# Design review: a nanobody against a Sphingobacterium carbohydrate-binding domain-containing protein

The starting design was a 124-residue nanobody: EVQLVESGGGVVQPGGSLRLSCAASGFTFSDYDMYWYRQAAGIERELIASIGPGKRTNYVDSVKGRFTISRDNSENTMYLQMNSLRAEDTGLYYCAADDLLFVDPDHVDEYFYWGQGTLVTVSS

Its target was a carbohydrate-binding domain-containing protein from Sphingobacterium: MKKILIICICFLISTSGYGQKKSKQPVVSLPAIDNVVIDGQLKEWSGKLTAVNQDSSWSYSVARNGEYLYAAVKIKDKELQRDVVRWGITLGVHGNVKKKDGAELIYPVADREDIRELAQSDEYKGQDIRQVLLNTARGYQISGFQSLVNGNLSFSNNYGIQAQIRIDEHDNLCYEAVLPVSRLAIDKDKGPVGIQLQLNTMWSVMARSARANKGRAVAGGRSYATPQMPKNQSKVQTEVWILTILEQN

Predicted structure:
Amino acid sequence: MKKILIICICFLISTSGYGQKKSKQPVVSLPAIDNVVIDGQLKEWSGKLTAVNQDSSWSYSVARNGEYLYAAVKIKDKELQRDVVRWGITLGVHGNVKKKDGAELIYPVADREDIRELAQSDEYKGQDIRQVLLNTARGYQISGFQSLVNGNLSFSNNYGIQAQIRIDEHDNLCYEAVLPVSRLAIDKDKGPVGIQLQLNTMWSVMARSARANKGRAVAGGRSYATPQMPKNQSKVQTEVWILTILEQN
Amino acid sequence: EVQLVESGGGVVQPGGSLRLSCAASGFTFSDYDMYWYRQAAGIERELIASIGPGKRTNYVDSVKGRFTISRDNSENTMYLQMNSLRAEDTGLYYCAADDLLFVDPDHVDEYFYWGQGTLVTVSS
Repeated sequence: MKKILIICICFLISTSGYGQKKSKQPVVSLPAIDNVVIDGQLKEWSGKLTAVNQDSSWSYSVARNGEYLYAAVKIKDKELQRDVVRWGITLGVHGNVKKKDGAELIYPVADREDIRELAQSDEYKGQDIRQVLLNTARGYQISGFQSLVNGNLSFSNNYGIQAQIRIDEHDNLCYEAVLPVSRLAIDKDKGPVGIQLQLNTMWSVMARSARANKGRAVAGGRSYATPQMPKNQSKVQTEVWILTILEQN
Repeated sequence: EVQLVESGGGVVQPGGSLRLSCAASGFTFSDYDMYWYRQAAGIERELIASIGPGKRTNYVDSVKGRFTISRDNSENTMYLQMNSLRAEDTGLYYCAADDLLFVDPDHVDEYFYWGQGTLVTVSS
């Protein structure tokens, strides 16, 4: 029997994690869930998603069992869907490691060469651009997982990292992911961790690149000075944080 | 076939206002994200504002509250209303349109369509 205990505690954490951090976030327990098939169908999450923004433009949930961390995202807003198929969703686990970034999974990641080929052929015209971009993904982008090299990870990996995204029958973009807790560099004696879900946008990826490239040319193939990153974001909330204690077993 | 033509640049005193226009052709304007960039002498282009097909806007802190991006999809035109101009706003202002298929996070603007720029000079 699937056991989903979802508590409406994520609203407090997502608000505190957005941009104004003047008070401590509460540490919460993640709901329990049995093993989930990662297929982008959110039936296991029915009635368990926490809405974000006044218009409920997207919703999410994070749950776990002894071995795995699971995340689900449903996106109703069409502009956010267009951003996500281009720039992906970041699922991150950060905290009790003194590094700038924790373990992060970014998916979908459209393949640049496939995109250039599509642009030259005109075959995509008349098709749903969301599905076109999703079909170009060739793996997951990962960083900061214990004993794994940063970079592109195959869909068919044996490390317990999986994600899937699809357009459902109501024209929503649906995302499901799983991370093995054993691959997260977590010291349980060092306190809570932050779980990040971010719908990436062009602005968020630019901000991320600027932080990572102190004094170096950004974007490899161009000789730019380090760009000044914009500090102002849209009033639409695209990122939530959940502060929790992750323990194996 | 894609063309973006900026207009409305000029010389203005500090505290003054200008309105820039970007006339677009060669693509379905209402489907594209549109951008204003600026470039001061000796500095790379910087993004200052964006507007999506649903008219959702974003601004950098240095222009928020002073600049307003807007679009008229029936006229295939984007605008930048610039108020309370400062000397540091001097530069070339570029209109840009997002190639819908661009997805490289390290080369965010590599495949944008660009106008040729319109010069804004703020001097007393």

All structures and all effects of sequence changes were computed rather than measured. Numbering runs sequentially along each chain, without an antibody scheme.

The binder's CDR3 lay across the target's helices, with Leu101 against a largely hydrophobic patch around target Ile115 and Phe102 against target Trp87. Binder Asp33 and Asp98 paired with target Arg86. CDR2 reached the target's acidic Asp77 and Glu79 and, with the neighbouring framework, covered target Trp203.

## CDR3 and CDR1 along the basic helices

Round 1 examined V103Y+E110Y, and predicted binding was greatly diminished. Binder Val103 had rested against target Arg86 and Ala110, while binder Glu110 had no consistent partner. The variant could not be placed reliably. Tyrosine may have been too bulky for the valine's site, but neither swap was tested alone.

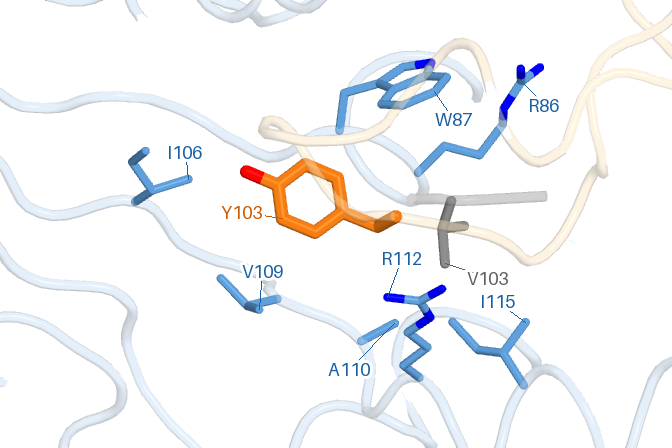
V103Y is shown near target Arg86, Ala110 and Ile115, with the old side chain gray, the new one orange and target residues blue. Only one of the repeated predictions is pictured each time, with dashes for its possible hydrogen bonds; only those that persist from model to model count as bonds in the text.

In round 2, the modelled result for D31S+F102Y was rough parity with the starting design, which remained the current lead. Binder position 31 kept its hydrogen bond to target Arg82, made through the backbone. Binder Phe102 had contacted target Arg86 and Trp87, whereas tyrosine only grazed them, a change that does not explain the even result.

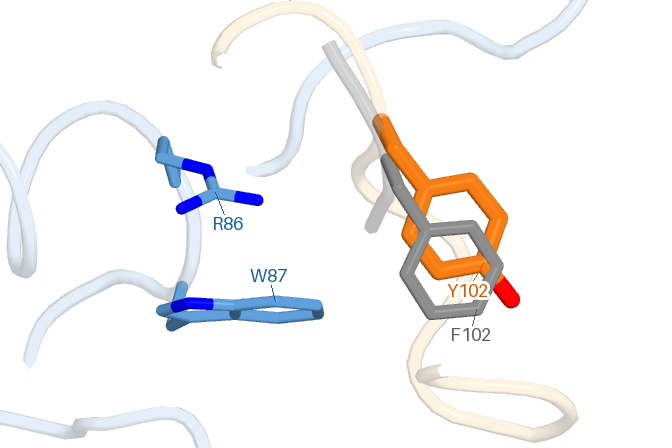
F102Y is shown beside target Arg86 and Trp87.

Round 3 set Y111F against the current lead: predicted binding was far stronger, and the swap was kept. Binder Tyr111 had hydrogen-bonded to target Arg116, while phenylalanine settled against target Ile115. Removing the hydroxyl probably let the ring sit better on this nonpolar surface. Elsewhere, binder Asp99 gained a hydrogen bond to target Tyr124.

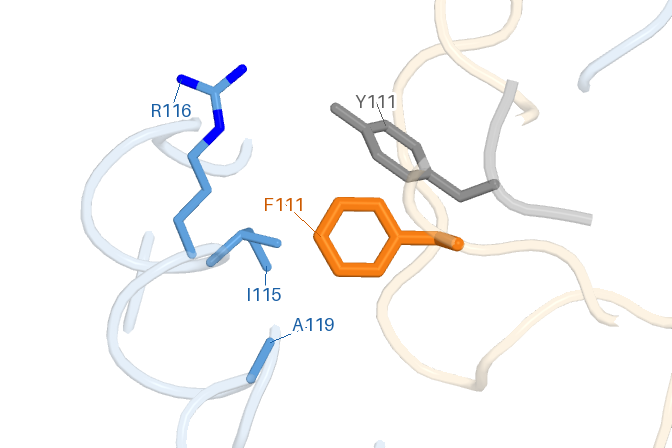
Y111F is shown with target Ile115, Arg116 and Ala119.

For L100G+F102V+D104S in round 4, the computed change in binding was a decrease, so the swaps were dropped. Binder Gly100 lost the leucine's packing on target Ile129. Binder Val102 made a backbone hydrogen bond to target Arg86 but lacked the ring's contacts with Trp87 and Met202, and binder Ser104 gave up the salt bridge to target Arg112. Any of these losses could have contributed.

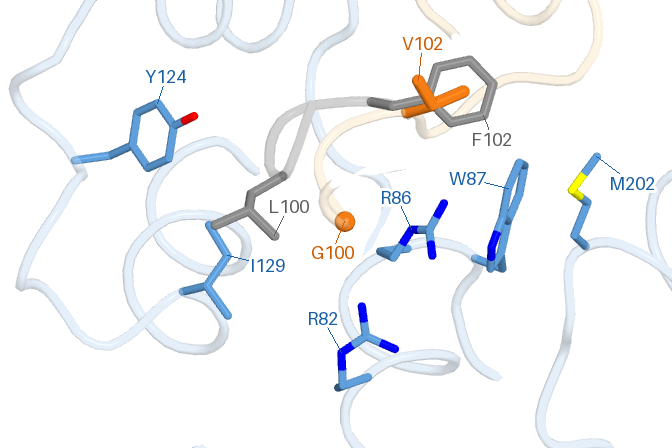
L100G+F102V is shown with target Arg86, Trp87, Ile129 and Met202.

Relative to the current lead, D31E in round 5 made the predicted interaction neither stronger nor weaker, and it was not kept. Binder Asp31 by then only brushed target Arg82, and glutamate restored the backbone hydrogen bond, while binder Arg56 lost contact with target Asp77 and Leu80. Side-chain identity at position 31 appeared to matter little.

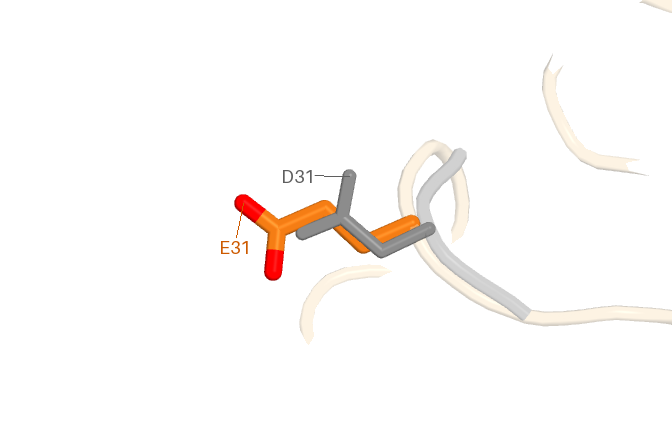
D31E is shown with no target residue close enough to be drawn.

Round 6 examined D104V, which diminished predicted binding and was set aside. Binder Asp104 had formed a salt bridge with target Arg112, whereas valine merely skimmed target Trp87. A short, nonpolar side chain was probably poorly suited to engaging that arginine.

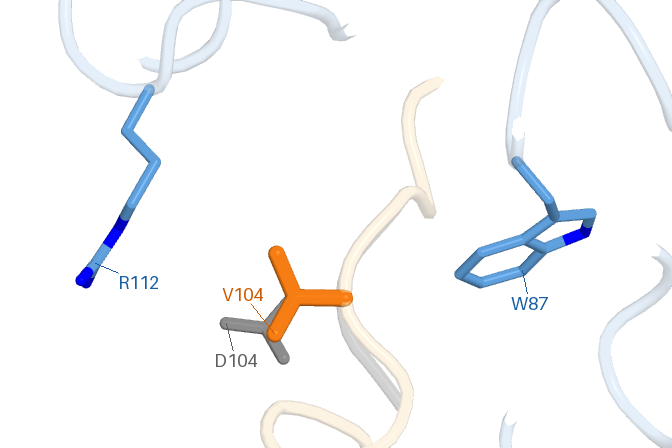
D104V is shown near target Trp87 and Arg112.

In round 7, the modelled result for F102R+F111Y was a large loss, leaving the current lead in place. Binder Arg102 abandoned the phenylalanine's packing on target Trp87 and Met202, and binder Tyr111 left target Ile115 for a faint contact with Arg116. Undoing round 3 plausibly cost much of this, and a positive charge near the target's arginines may have added to it.

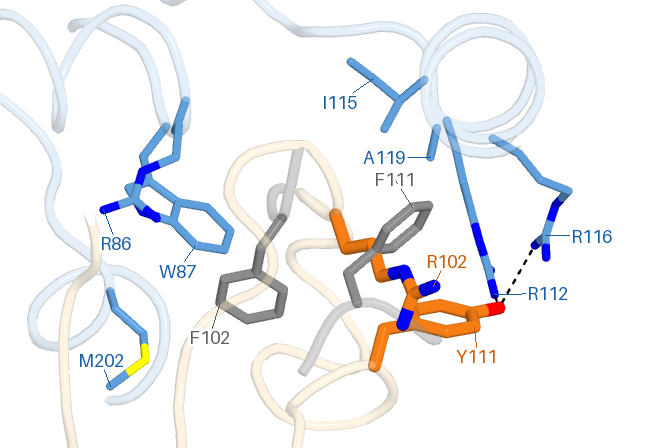
F102R+F111Y is shown with target Trp87, Ile115, Arg116 and Met202.

## CDR2 at the acidic patch, and the flanks of CDR3

Round 8 set G54D+R56K+Y59H against the current lead: predicted binding was far weaker, and the set was dropped. The binder took a different pose, with its Asp54 against target Lys78 in place of the glycine's backbone bond to Glu79. Binder Lys56 paired with target Asp55 and Asp77 but lacked the arginine's packing on Glu79, Leu80 and Val236. Binder His59 lost the tyrosine's contact with target Gln233. An added acid beside an acidic patch may have helped displace the loop.

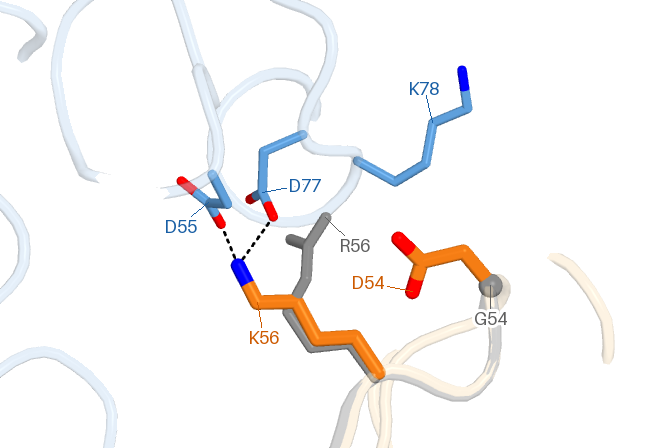
G54D+R56K is shown with target Asp55, Asp77 and Lys78, the old binder laid onto the new pose.

For Y35H+R56Y+D104R in round 9, computed binding increased, and the variant became the current lead. Binder His35 stayed against target Met202. Binder Tyr56 traded salt bridges to target Asp77 and Asp83 for a hydrogen bond and packing with Asp77, still covering Glu79, Leu80 and Val236. Binder Arg104 lay against target Arg112 despite their like charges, replacing a salt bridge. Arginines can stack, which might explain why this was tolerated when valine was not, but no single swap could be credited.

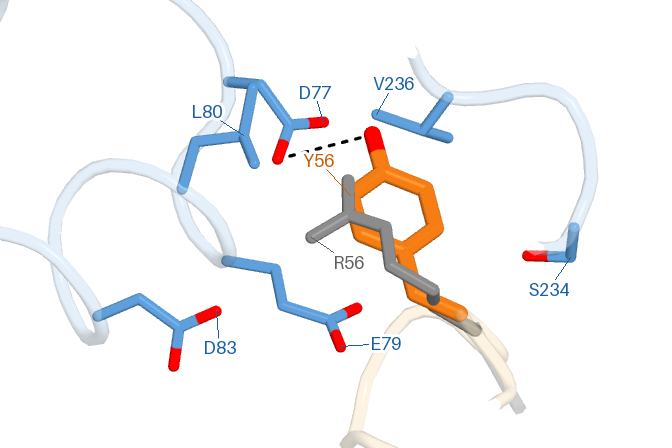
R56Y is shown with target Asp77, Glu79, Leu80 and Val236.

Relative to the current lead, F112S in round 10 made the predicted interaction weaker and was discarded. Binder Phe112 had only glanced off target Met202, and serine found no lasting partner. Binder Asp98 also lost its salt bridge to target Arg86, suggesting that the ring supported the shape of CDR3.

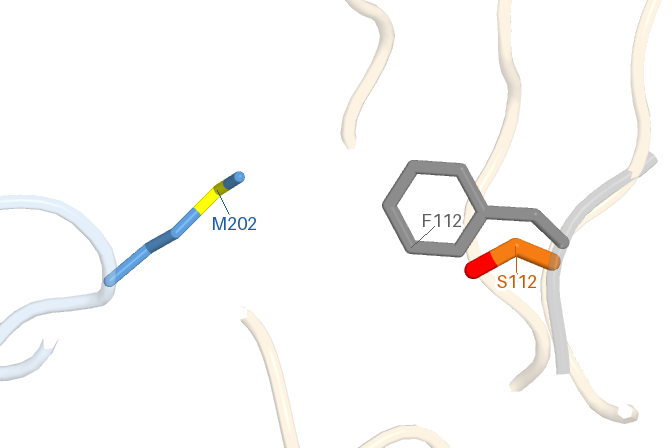
F112S is shown near target Met202.

Round 11 examined P53Y+H107D, which enhanced predicted binding and was carried forward. Binder Tyr53 retained the proline's packing on target Glu79 and Arg82, extended it to Lys78, and hydrogen-bonded to the backbone of Lys78 and Glu79. Binder Asp107 replaced the histidine's hydrogen bond to target Arg112 with salt bridges to Arg112 and Arg116. Both changes looked complementary to the target, though their contributions were not separated.

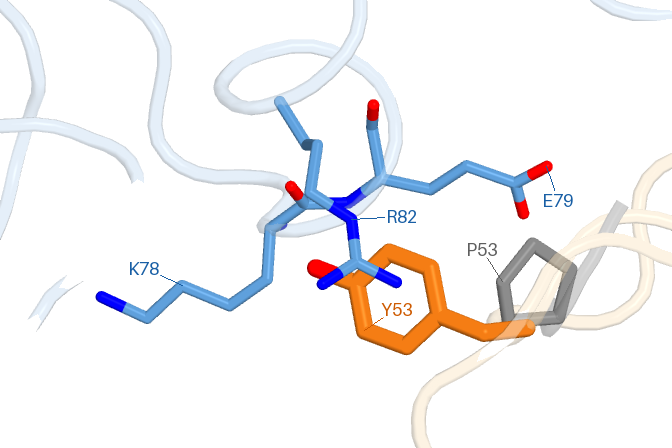
P53Y is shown with target Lys78, Glu79 and Arg82.

## The hydrophobic face of CDR3 and the CDR2 hairpin

In round 12, the modelled result for N58K+L100Y+V103T was a large loss, and none of the swaps was kept. Binder Asn58 had lain on target Trp203 and bonded to the backbone of Gln233 and Ser234. Binder Leu100 and Val103 had together covered target Ala110, Ile115, Ile129 and Leu133. No dependable pose emerged, so added charge, bulk and polarity all remained possible causes.

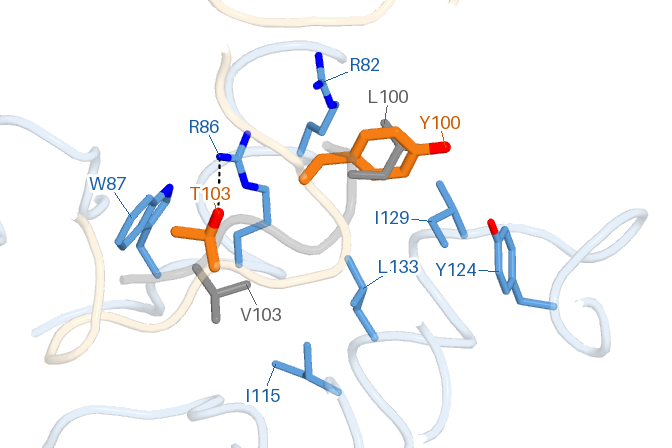
L100Y+V103T is shown with target Arg86, Ile115, Ile129 and Leu133.

Round 13 set D33H+Y59S+L101V against the current lead: predicted binding was far weaker, and the variant was dropped. The pose shifted, and binder His33 bonded to target Asp83 in place of the aspartate's salt bridge to Arg86. Binder Val101 touched target Ile115 and Arg116 but no longer reached Leu118, Ala119 or Tyr124. Binder Ser59 hydrogen-bonded to target Gln233, which tyrosine had only brushed, yet the new contacts apparently did not offset the losses.

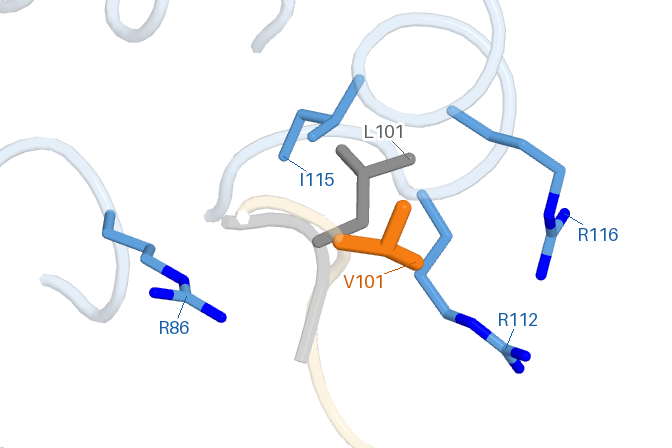
L101V is shown with target Ile115 and Arg116, the old binder laid onto the new pose.

For K55G in round 14, computed binding was essentially unchanged, and the current lead stood. Binder position 55 bonded to target Glu79 through its backbone before and after, which probably made the lysine side chain dispensable.

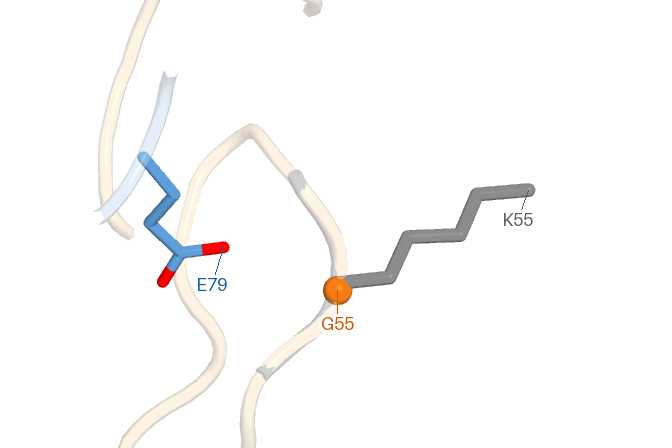
K55G is shown beside target Glu79.

Relative to the current lead, G54A+T57Q+Y59R in round 15 made the predicted interaction weaker and was not adopted. Binder Ala54 kept the backbone bond to target Glu79 and added packing there, while binder Gln57 remained as peripheral as threonine. Binder Arg59 pressed more closely on target Gln233, but binder Tyr53 stopped packing against target Lys78. These mixed changes did not clearly explain the decline.

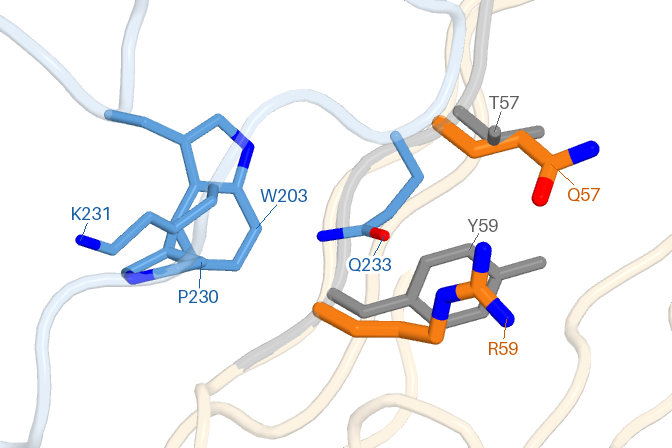
T57Q+Y59R is shown with target Trp203, Pro230, Lys231 and Gln233.

## The interface as a whole

The best design came from round 11 and carried Y35H+P53Y+R56Y+D104R+H107D+Y111F. It had a confidently modelled interface and was predicted to bind far better than the start.

Its sequence was: EVQLVESGGGVVQPGGSLRLSCAASGFTFSDYDMHWYRQAAGIERELIASIGYGKYTNYVDSVKGRFTISRDNSENTMYLQMNSLRAEDTGLYYCAADDLLFVRPDDVDEFFYWGQGTLVTVSS

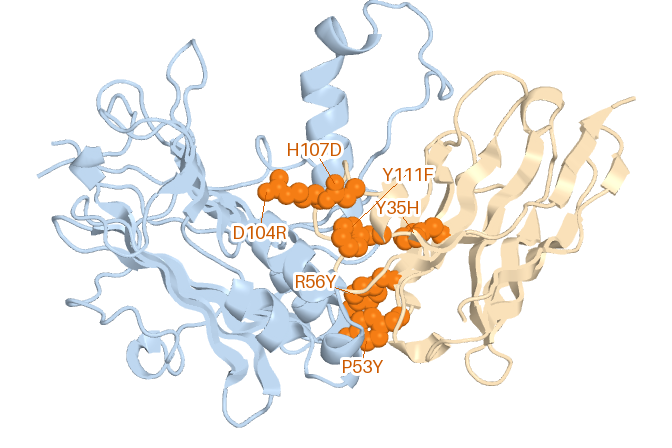
The final complex is shown with the target pale blue, the binder pale orange and side chains that differ from the start as orange spheres.

The predictions favored a hydrophobic CDR3 face: binder Leu100, Leu101, Val103 and Phe111 on the patch around target Ile115 and Ile129, and binder Phe102 on target Trp87 and Met202. Phenylalanine over tyrosine at 111 was the clearest single preference, and binder Phe112 was preferred to serine despite little direct contact. Around this face, the binder's aspartates at 33, 98 and 107 met target Arg86, Arg112 and Arg116. Binder position 104 seemed to need a side chain able to engage target Arg112, with either charge.

In CDR2, the favored design placed tyrosines at 53 and 56 over target Asp77 to Arg82 and retained binder Gly54 and Asn58, although this evidence came from combined swaps. Binder positions 31 and 55 tolerated the changes tried. The predictions argued against combinations that shrank, enlarged or added charge to the hydrophobic side chains at 100 to 103, and against those that replaced Gly54 and Tyr59 together.